# Reworking a nanobody interface on a Prevotella winged helix-turn-helix domain

The surface this nanobody covered was a mostly helical patch on a winged helix-turn-helix domain from Prevotella, with a mix of small, aromatic and charged residues.

Target: MVEKKNVTKTTTKRTATKKACVKKAPVKVDLSSENVGFKAGDVYNALVAENRGLAVSEIAKTANISIEEAYLGIGWLLKEGKINSEDEKLVLA

Starting nanobody: QVQLVESGGGLVQAGDSLRLACAASGIAFSVYVMGWFRQAPGKEREYIARIDTGDGRTYYADSVKGRYTISRDNAKNTAYLQMNSLKPEDTANYYCAAAFPAIDSSSERFYQYWGQGTQVTVSS

Every structure here, and every gain or loss in binding, was a computational estimate rather than a measurement. Numbering is sequential along each chain, not Kabat or IMGT.

Initially, the binder's CDR1 placed A28 and V31 against target Y44, while Y32 hydrogen-bonded to target N45. In CDR3, F100 lay against target A40, G41, Y44, L77 and K82, and F110 against target S33 and E34. Binder Q112 rested on target F38 and, like Y113, hydrogen-bonded to target D42. Each step modified the parent, meaning the best design up to that point.

## Step 1: I27Q/R109Y/F110Y

The thing to know about I27Q/R109Y/F110Y is that it weakened the predicted interaction. In the parent, I27 grazed target N45, R109 grazed target E34 and F38, and F110 covered target S33 and E34. The variant could not be placed reliably. F110 had the most contact to lose, but the three effects could not be separated.

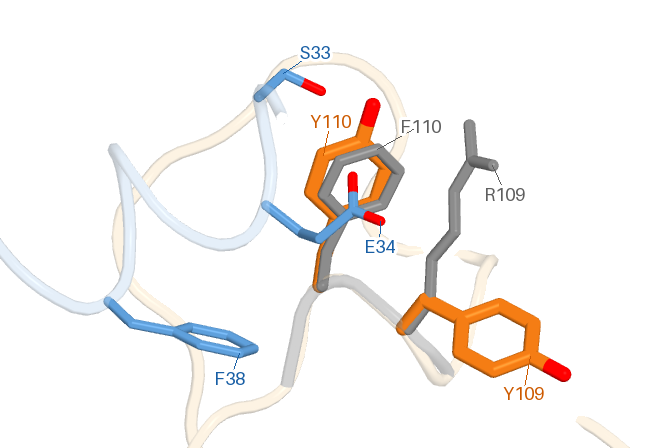
F110Y and R109Y overlaid on the parent's pose near target S33, E34 and F38, with old side chains gray, new ones orange and target residues blue. Here and below, any dashes link polar atoms that lie close in one sampled model; the text goes by what most predictions agree on, which may be fewer bonds.

## Step 2: V31M

The V31M variant was predicted to bind more tightly than the parent. Valine at this CDR1 position reached only target Y44, whereas methionine also reached target K82, which binder F100 stopped contacting. The longer, flexible side chain probably helped by spanning both residues. M31 was carried forward.

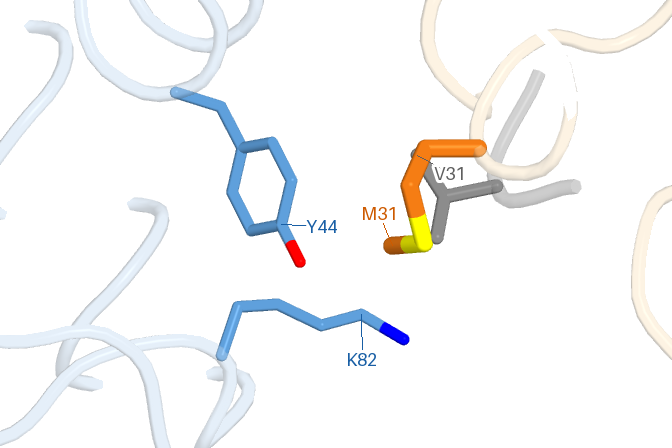
V31M beside target Y44 and K82.

## Step 3: F100M/Y111F/Q112I

As far as predicted binding went, F100M/Y111F/Q112I was highly detrimental. The parent's F100 sat against target A40, G41, Y44, W76 and L77, while Y111 only brushed target F38. No dependable pose emerged. Methionine lacks a flat ring, and isoleucine cannot reproduce Q112's hydrogen bond to target D42, so either could have contributed.

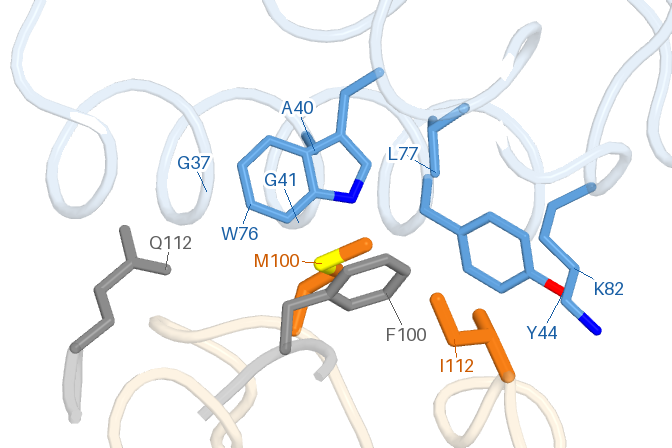
F100M and Q112I, with target residues including G41, Y44 and W76.

## Step 4: Y32R

The main point about Y32R is that it greatly weakened the modelled interaction. The CDR1 tyrosine had hydrogen-bonded to target N45, and the variant had no trustworthy placement. Arginine can also donate hydrogen bonds, but its charged, flexible chain was presumably a poor substitute for a hydroxyl held on a rigid ring.

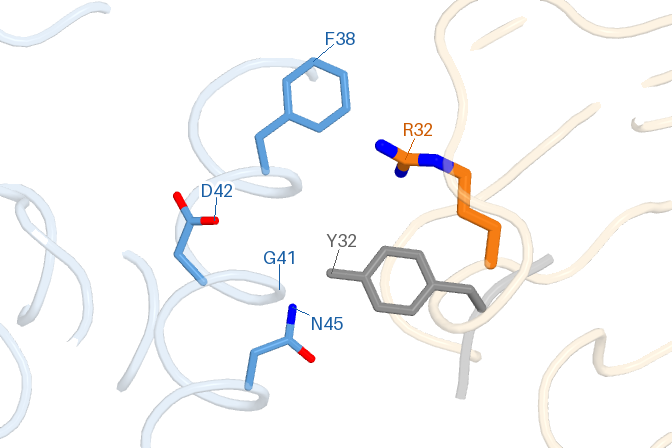
Y32R near target F38, G41, D42 and N45.

## Step 5: Y113D

The Y113D variant was expected to bind far less tightly than the parent. Y113, at the end of CDR3, had hydrogen-bonded to target D42. The new pose was uncertain, but aspartate would remove the donor and bring a negative charge toward another carboxylate, a plausible double penalty.

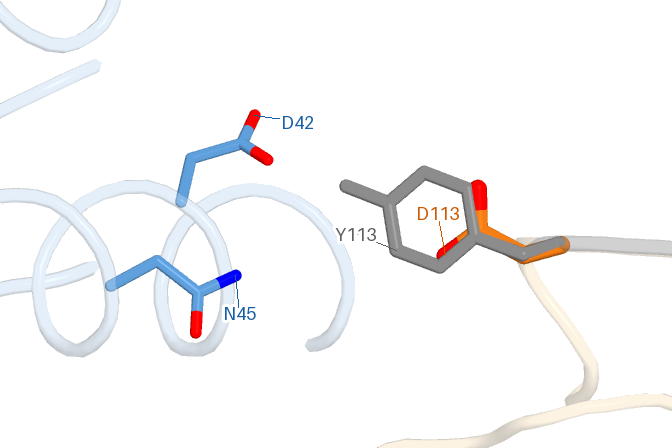
Y113D overlaid on the parent's pose beside target D42 and N45.

## Step 6: I27T/F100T/Y113K

For computed binding, I27T/F100T/Y113K was very damaging. Binder I27 had hardly touched the target, but F100 supplied broad packing and Y113 a hydrogen bond to target D42. Removing both aromatics probably explained the loss, though without a reliable pose there was no telling whether lysine could pair with that aspartate.

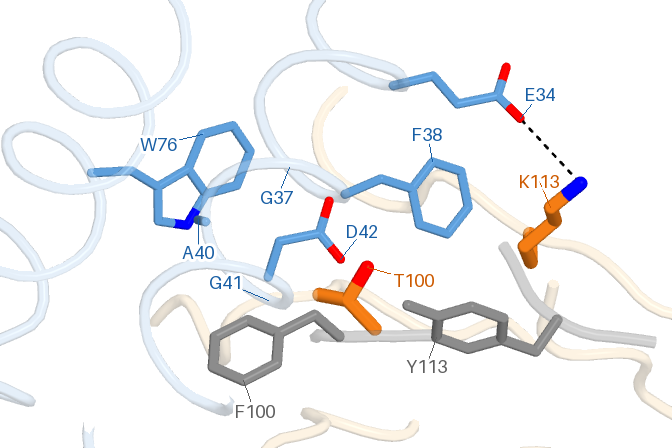
F100T and Y113K, with target residues including A40, G41 and D42.

## Step 7: T53S/G54D/R109K

What matters about T53S/G54D/R109K is that it strengthened the predicted interaction. In CDR2, position 53 had no lasting contact before or after, while D54 formed a salt bridge with target K82 where glycine had made no steady contact. In CDR3, R109 had a salt bridge to target E34 in this parent, and K109 simply packed there.

The new CDR2 charge pair was a plausible source of the gain, but it was never tested alone. All three replacements were kept.

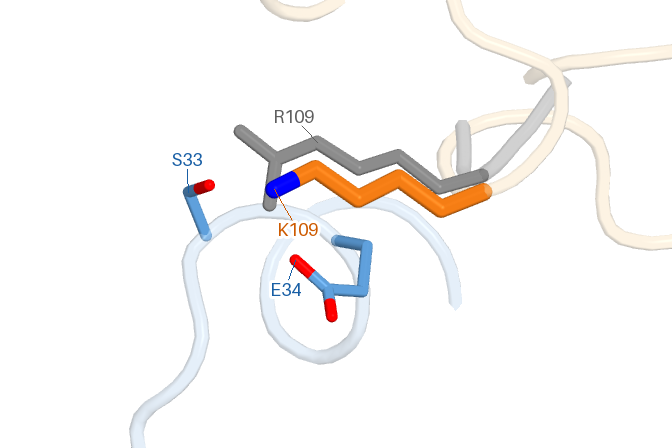
R109K beside target S33 and E34.

## Step 8: F100L

The F100L variant was predicted to bind much more weakly than the parent. Phenylalanine had lain over target A40 and G41, among target Y44, W76 and L77, and leucine gave no convincing pose. Hydrophobicity alone was apparently insufficient. Small residues leave a helix surface exposed, which a flat ring can cover better than a branched chain.

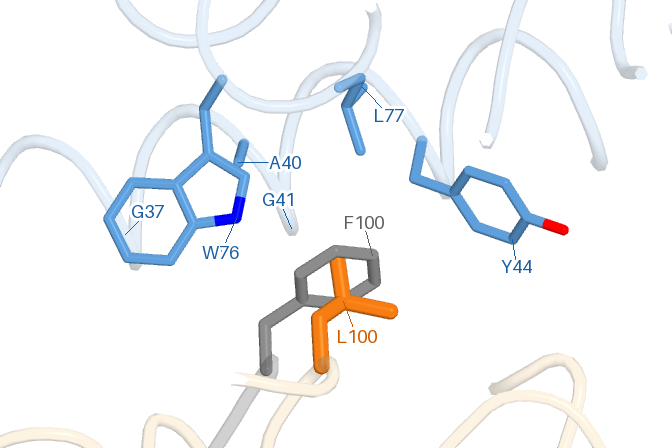
F100L among target G37, A40, G41, Y44, W76 and L77.

## Step 9: A28K

In terms of modelled binding, A28K was strongly detrimental. Alanine in CDR1 had packed against target Y44 while its backbone hydrogen-bonded to target N45. Lysine kept that bond but lost the packing, suggesting that a methyl group fitted here better than a long, charged chain.

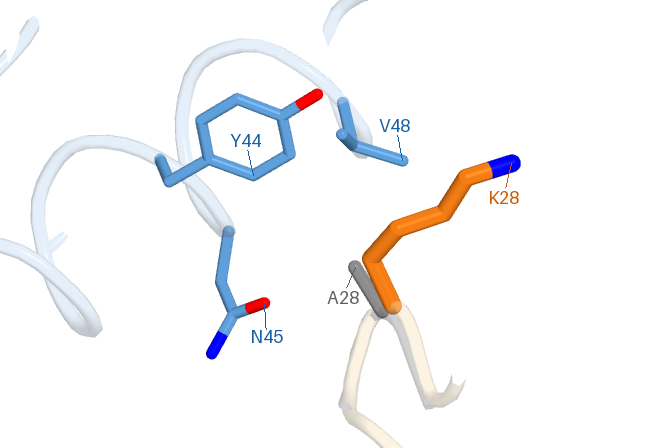
A28K near target Y44, N45 and V48.

## Step 10: M31V/A102L/Q112R

The thing to know about M31V/A102L/Q112R is that it lowered predicted affinity. V31 retained target Y44 but lost target K82, which binder F100 picked up. L102 reached target G37 and W76, where alanine had no steady contact. R112 still packed against target F38, hydrogen-bonded to its backbone and formed a salt bridge with target D42, but also approached target K39.

That like-charge approach and the reversal of step 2 may have outweighed the added contacts.

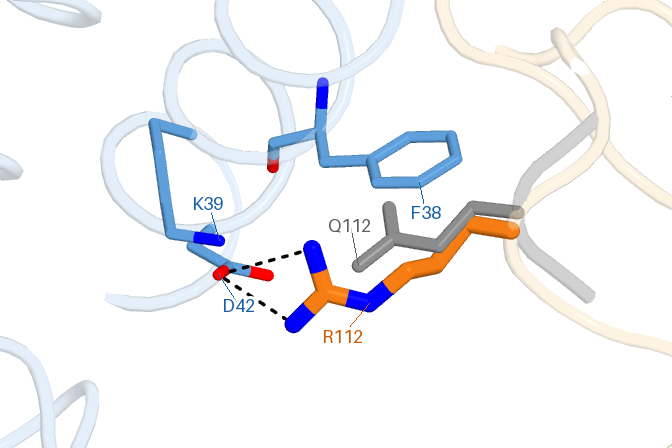
Q112R beside target F38, K39 and D42.

## Step 11: I27Y/F100N/I103Q

The I27Y/F100N/I103Q variant was expected to hold the target far less well than the parent. Binder I27 had only skimmed target N45, and I103 had no persistent contact. Putting a polar amide into F100's largely nonpolar site was the likeliest problem, although the variant had no reliable pose to support that reading.

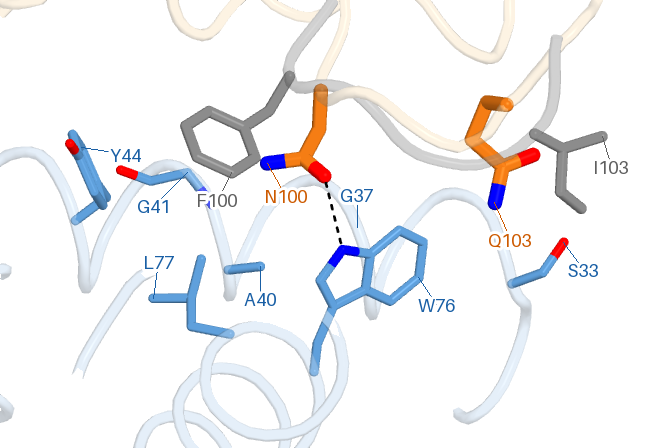
F100N and I103Q, with target residues including G37, Y44 and W76.

## Step 12: Y32I/A102M/Y111R

As far as computed binding went, Y32I/A102M/Y111R was a large setback. Isoleucine could not supply Y32's hydrogen bond to target N45, while binder A102 and Y111 had little contact to lose. The complex was too uncertain to interpret, so effects on the shape of CDR3 also remained possible.

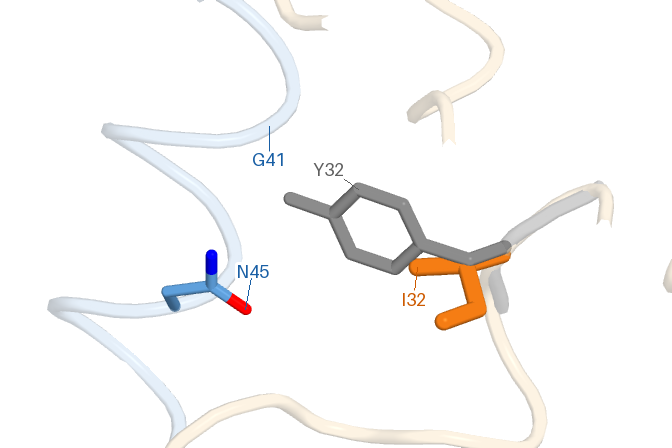
Y32I overlaid on the parent's pose beside target G41 and N45.

## Step 13: P101G

The main point about P101G is that it greatly strengthened the predicted interaction. Both proline and glycine made only glancing contact with target W76, so the contacts did not explain the gain. Glycine allows backbone angles that proline forbids, which may have let CDR3 settle more comfortably around neighbouring F100. G101 joined the parent.

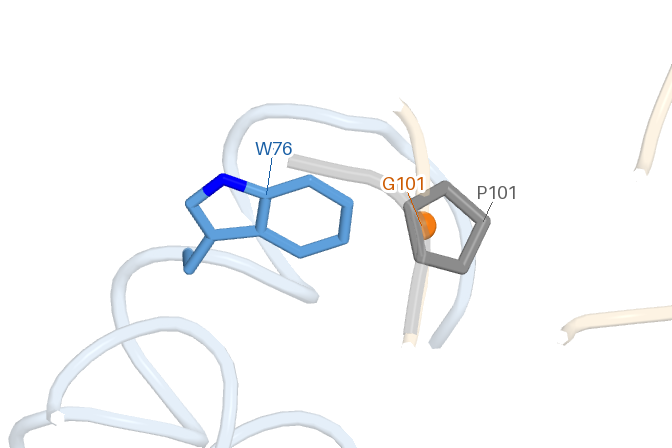
P101G beside target W76.

## Step 14: Y32F

The Y32F variant was predicted to bind far less tightly than the parent. Phenylalanine packed against target N45 but lacked the hydroxyl to hydrogen-bond with it. Binder I27 also gained packing there, while F100 lost target W76. Since only an oxygen was removed, this was good evidence that the hydrogen bond mattered, perhaps partly by positioning the binder.

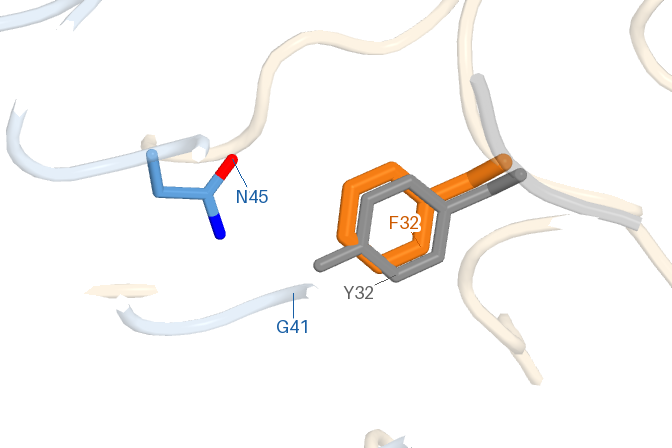
Y32F beside target G41 and N45.

## Step 15: M31V/F100V/F110K

For modelled binding, M31V/F100V/F110K was severely detrimental. It changed three packing residues: M31 on target Y44 and K82, F100 on the patch around target G41, and F110 on target S33 and E34. No credible pose resulted. Lost packing was a reasonable explanation, with each replacement's share unknown.

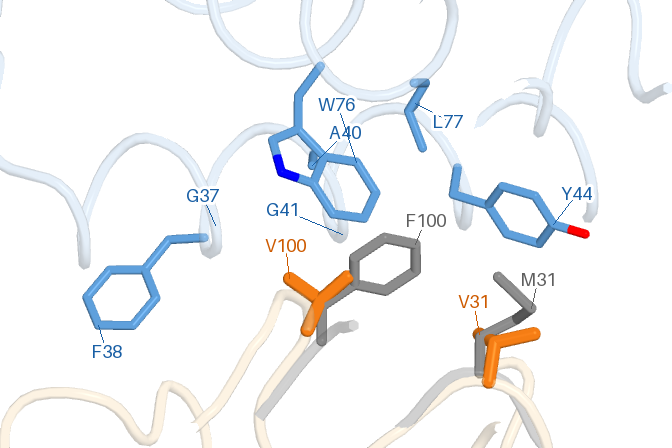
F100V and M31V overlaid on the parent's pose, with target residues including G41, Y44 and W76.

## Step 16: F100Y

What matters about F100Y is that it weakened the computed interaction. Tyrosine kept the packing on target A40, G41, Y44 and L77 and added a hydrogen bond to target E80, but lost target W76. Keeping the ring probably made this milder than F100L, yet the new bond apparently did not repay the lost contact or the cost of desolvating a hydroxyl.

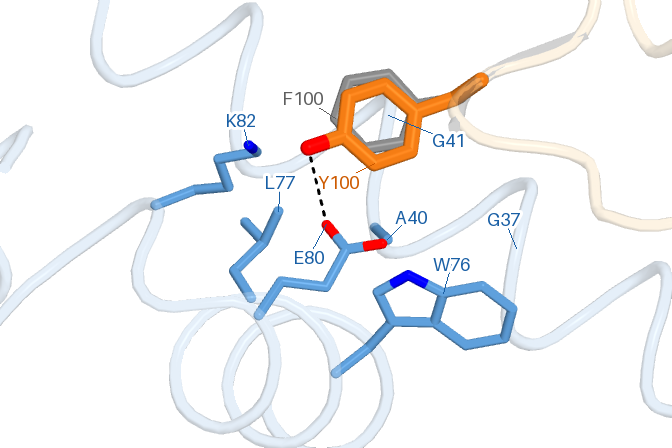
F100Y, with target residues including W76, L77 and E80.

## Step 17: A28N

The A28N variant was expected to bind much less well than the parent. Asparagine still packed against target Y44, but the backbone hydrogen bond to target N45 disappeared, as did binder Y113's bond to target D42. The extra bulk may have shifted the binder enough to disturb both loops.

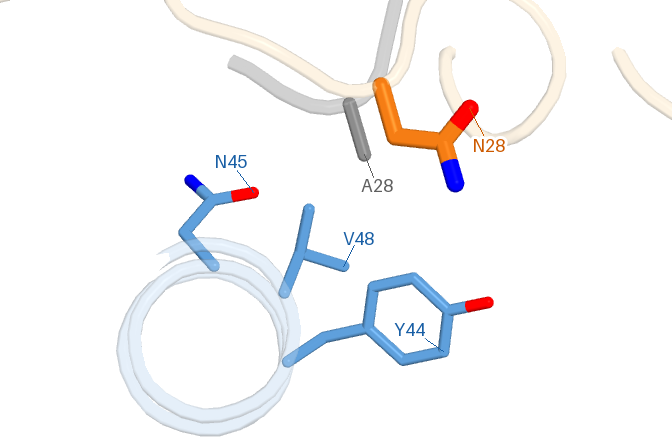
A28N near target Y44, N45 and V48.

## Step 18: F110G

As far as predicted binding went, F110G was detrimental. The CDR3 phenylalanine had covered target S33 and E34, whereas glycine only brushed target E34 and F38. Even polar residues offer surface for a ring to rest on, and losing that packing, possibly along with some loop rigidity, was the likely cost.

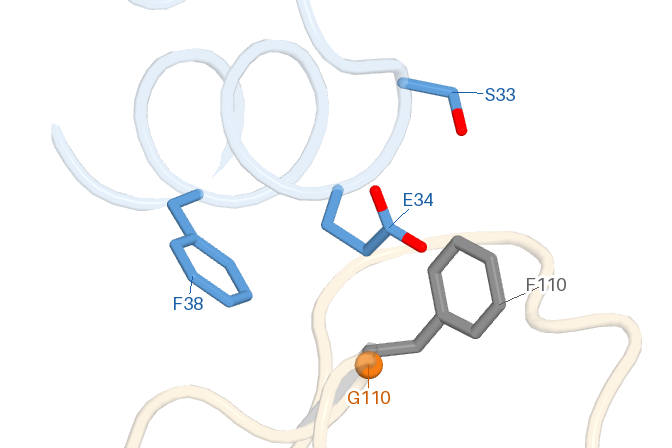
F110G near target S33, E34 and F38.

## Step 19: F100I

The thing to know about F100I is that it sharply weakened the predicted interaction. The parent's ring had contacted target A40, G41, Y44, W76 and L77, and the variant could not be positioned with confidence. As with leucine, a branched aliphatic side chain seemed to be the wrong shape for this patch.

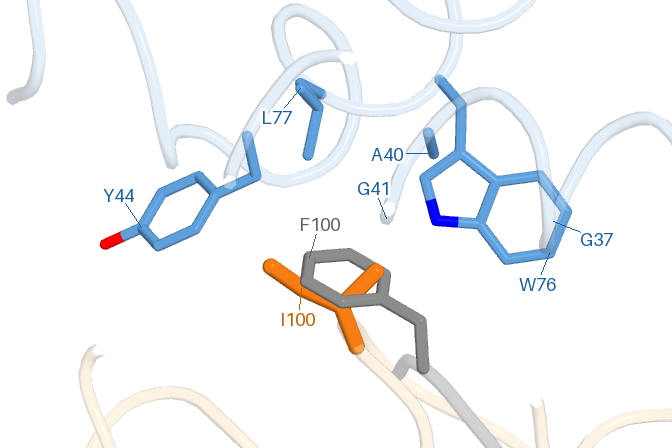
F100I among target G37, A40, G41, Y44, W76 and L77.

## The resulting design and what the target wants

The best design was the one from step 13, carrying V31M/T53S/G54D/P101G/R109K, and it was predicted to bind far better than the start, with a confidently modelled interface.

Final nanobody: QVQLVESGGGLVQAGDSLRLACAASGIAFSMYVMGWFRQAPGKEREYIARIDSDDGRTYYADSVKGRYTISRDNAKNTAYLQMNSLKPEDTANYYCAAAFGAIDSSSEKFYQYWGQGTQVTVSS

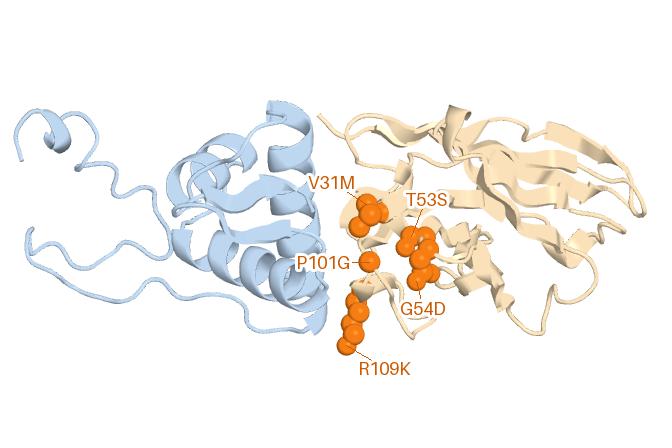
The whole final complex, with the target pale blue, the binder pale orange and side chains that differ from the start as orange spheres.

The predictions favored phenylalanine at binder position 100, covering target A40 and G41 among target Y44, W76 and L77. Around it they favored hydrogen bonds from binder Y32 to target N45 and from Y113 to target D42, a small alanine at 28, methionine at 31 spanning target Y44 and K82, and F110 over target S33 and E34. Binder Q112 also bonded to target D42, but was never changed alone.

Glycine was strongly preferred to proline at binder position 101, possibly for its backbone freedom. S53, D54 and K109 were supported only as a group, and D54's salt bridge was not among the final interface contacts.

On these predictions, the things to avoid in the binder were non-aromatic residues at 100, larger side chains at 28, an acid at 113 and stripping the ring from 110. Hydroxyls had to be judged by site: the models favored keeping one at position 32 and leaving it off at position 100.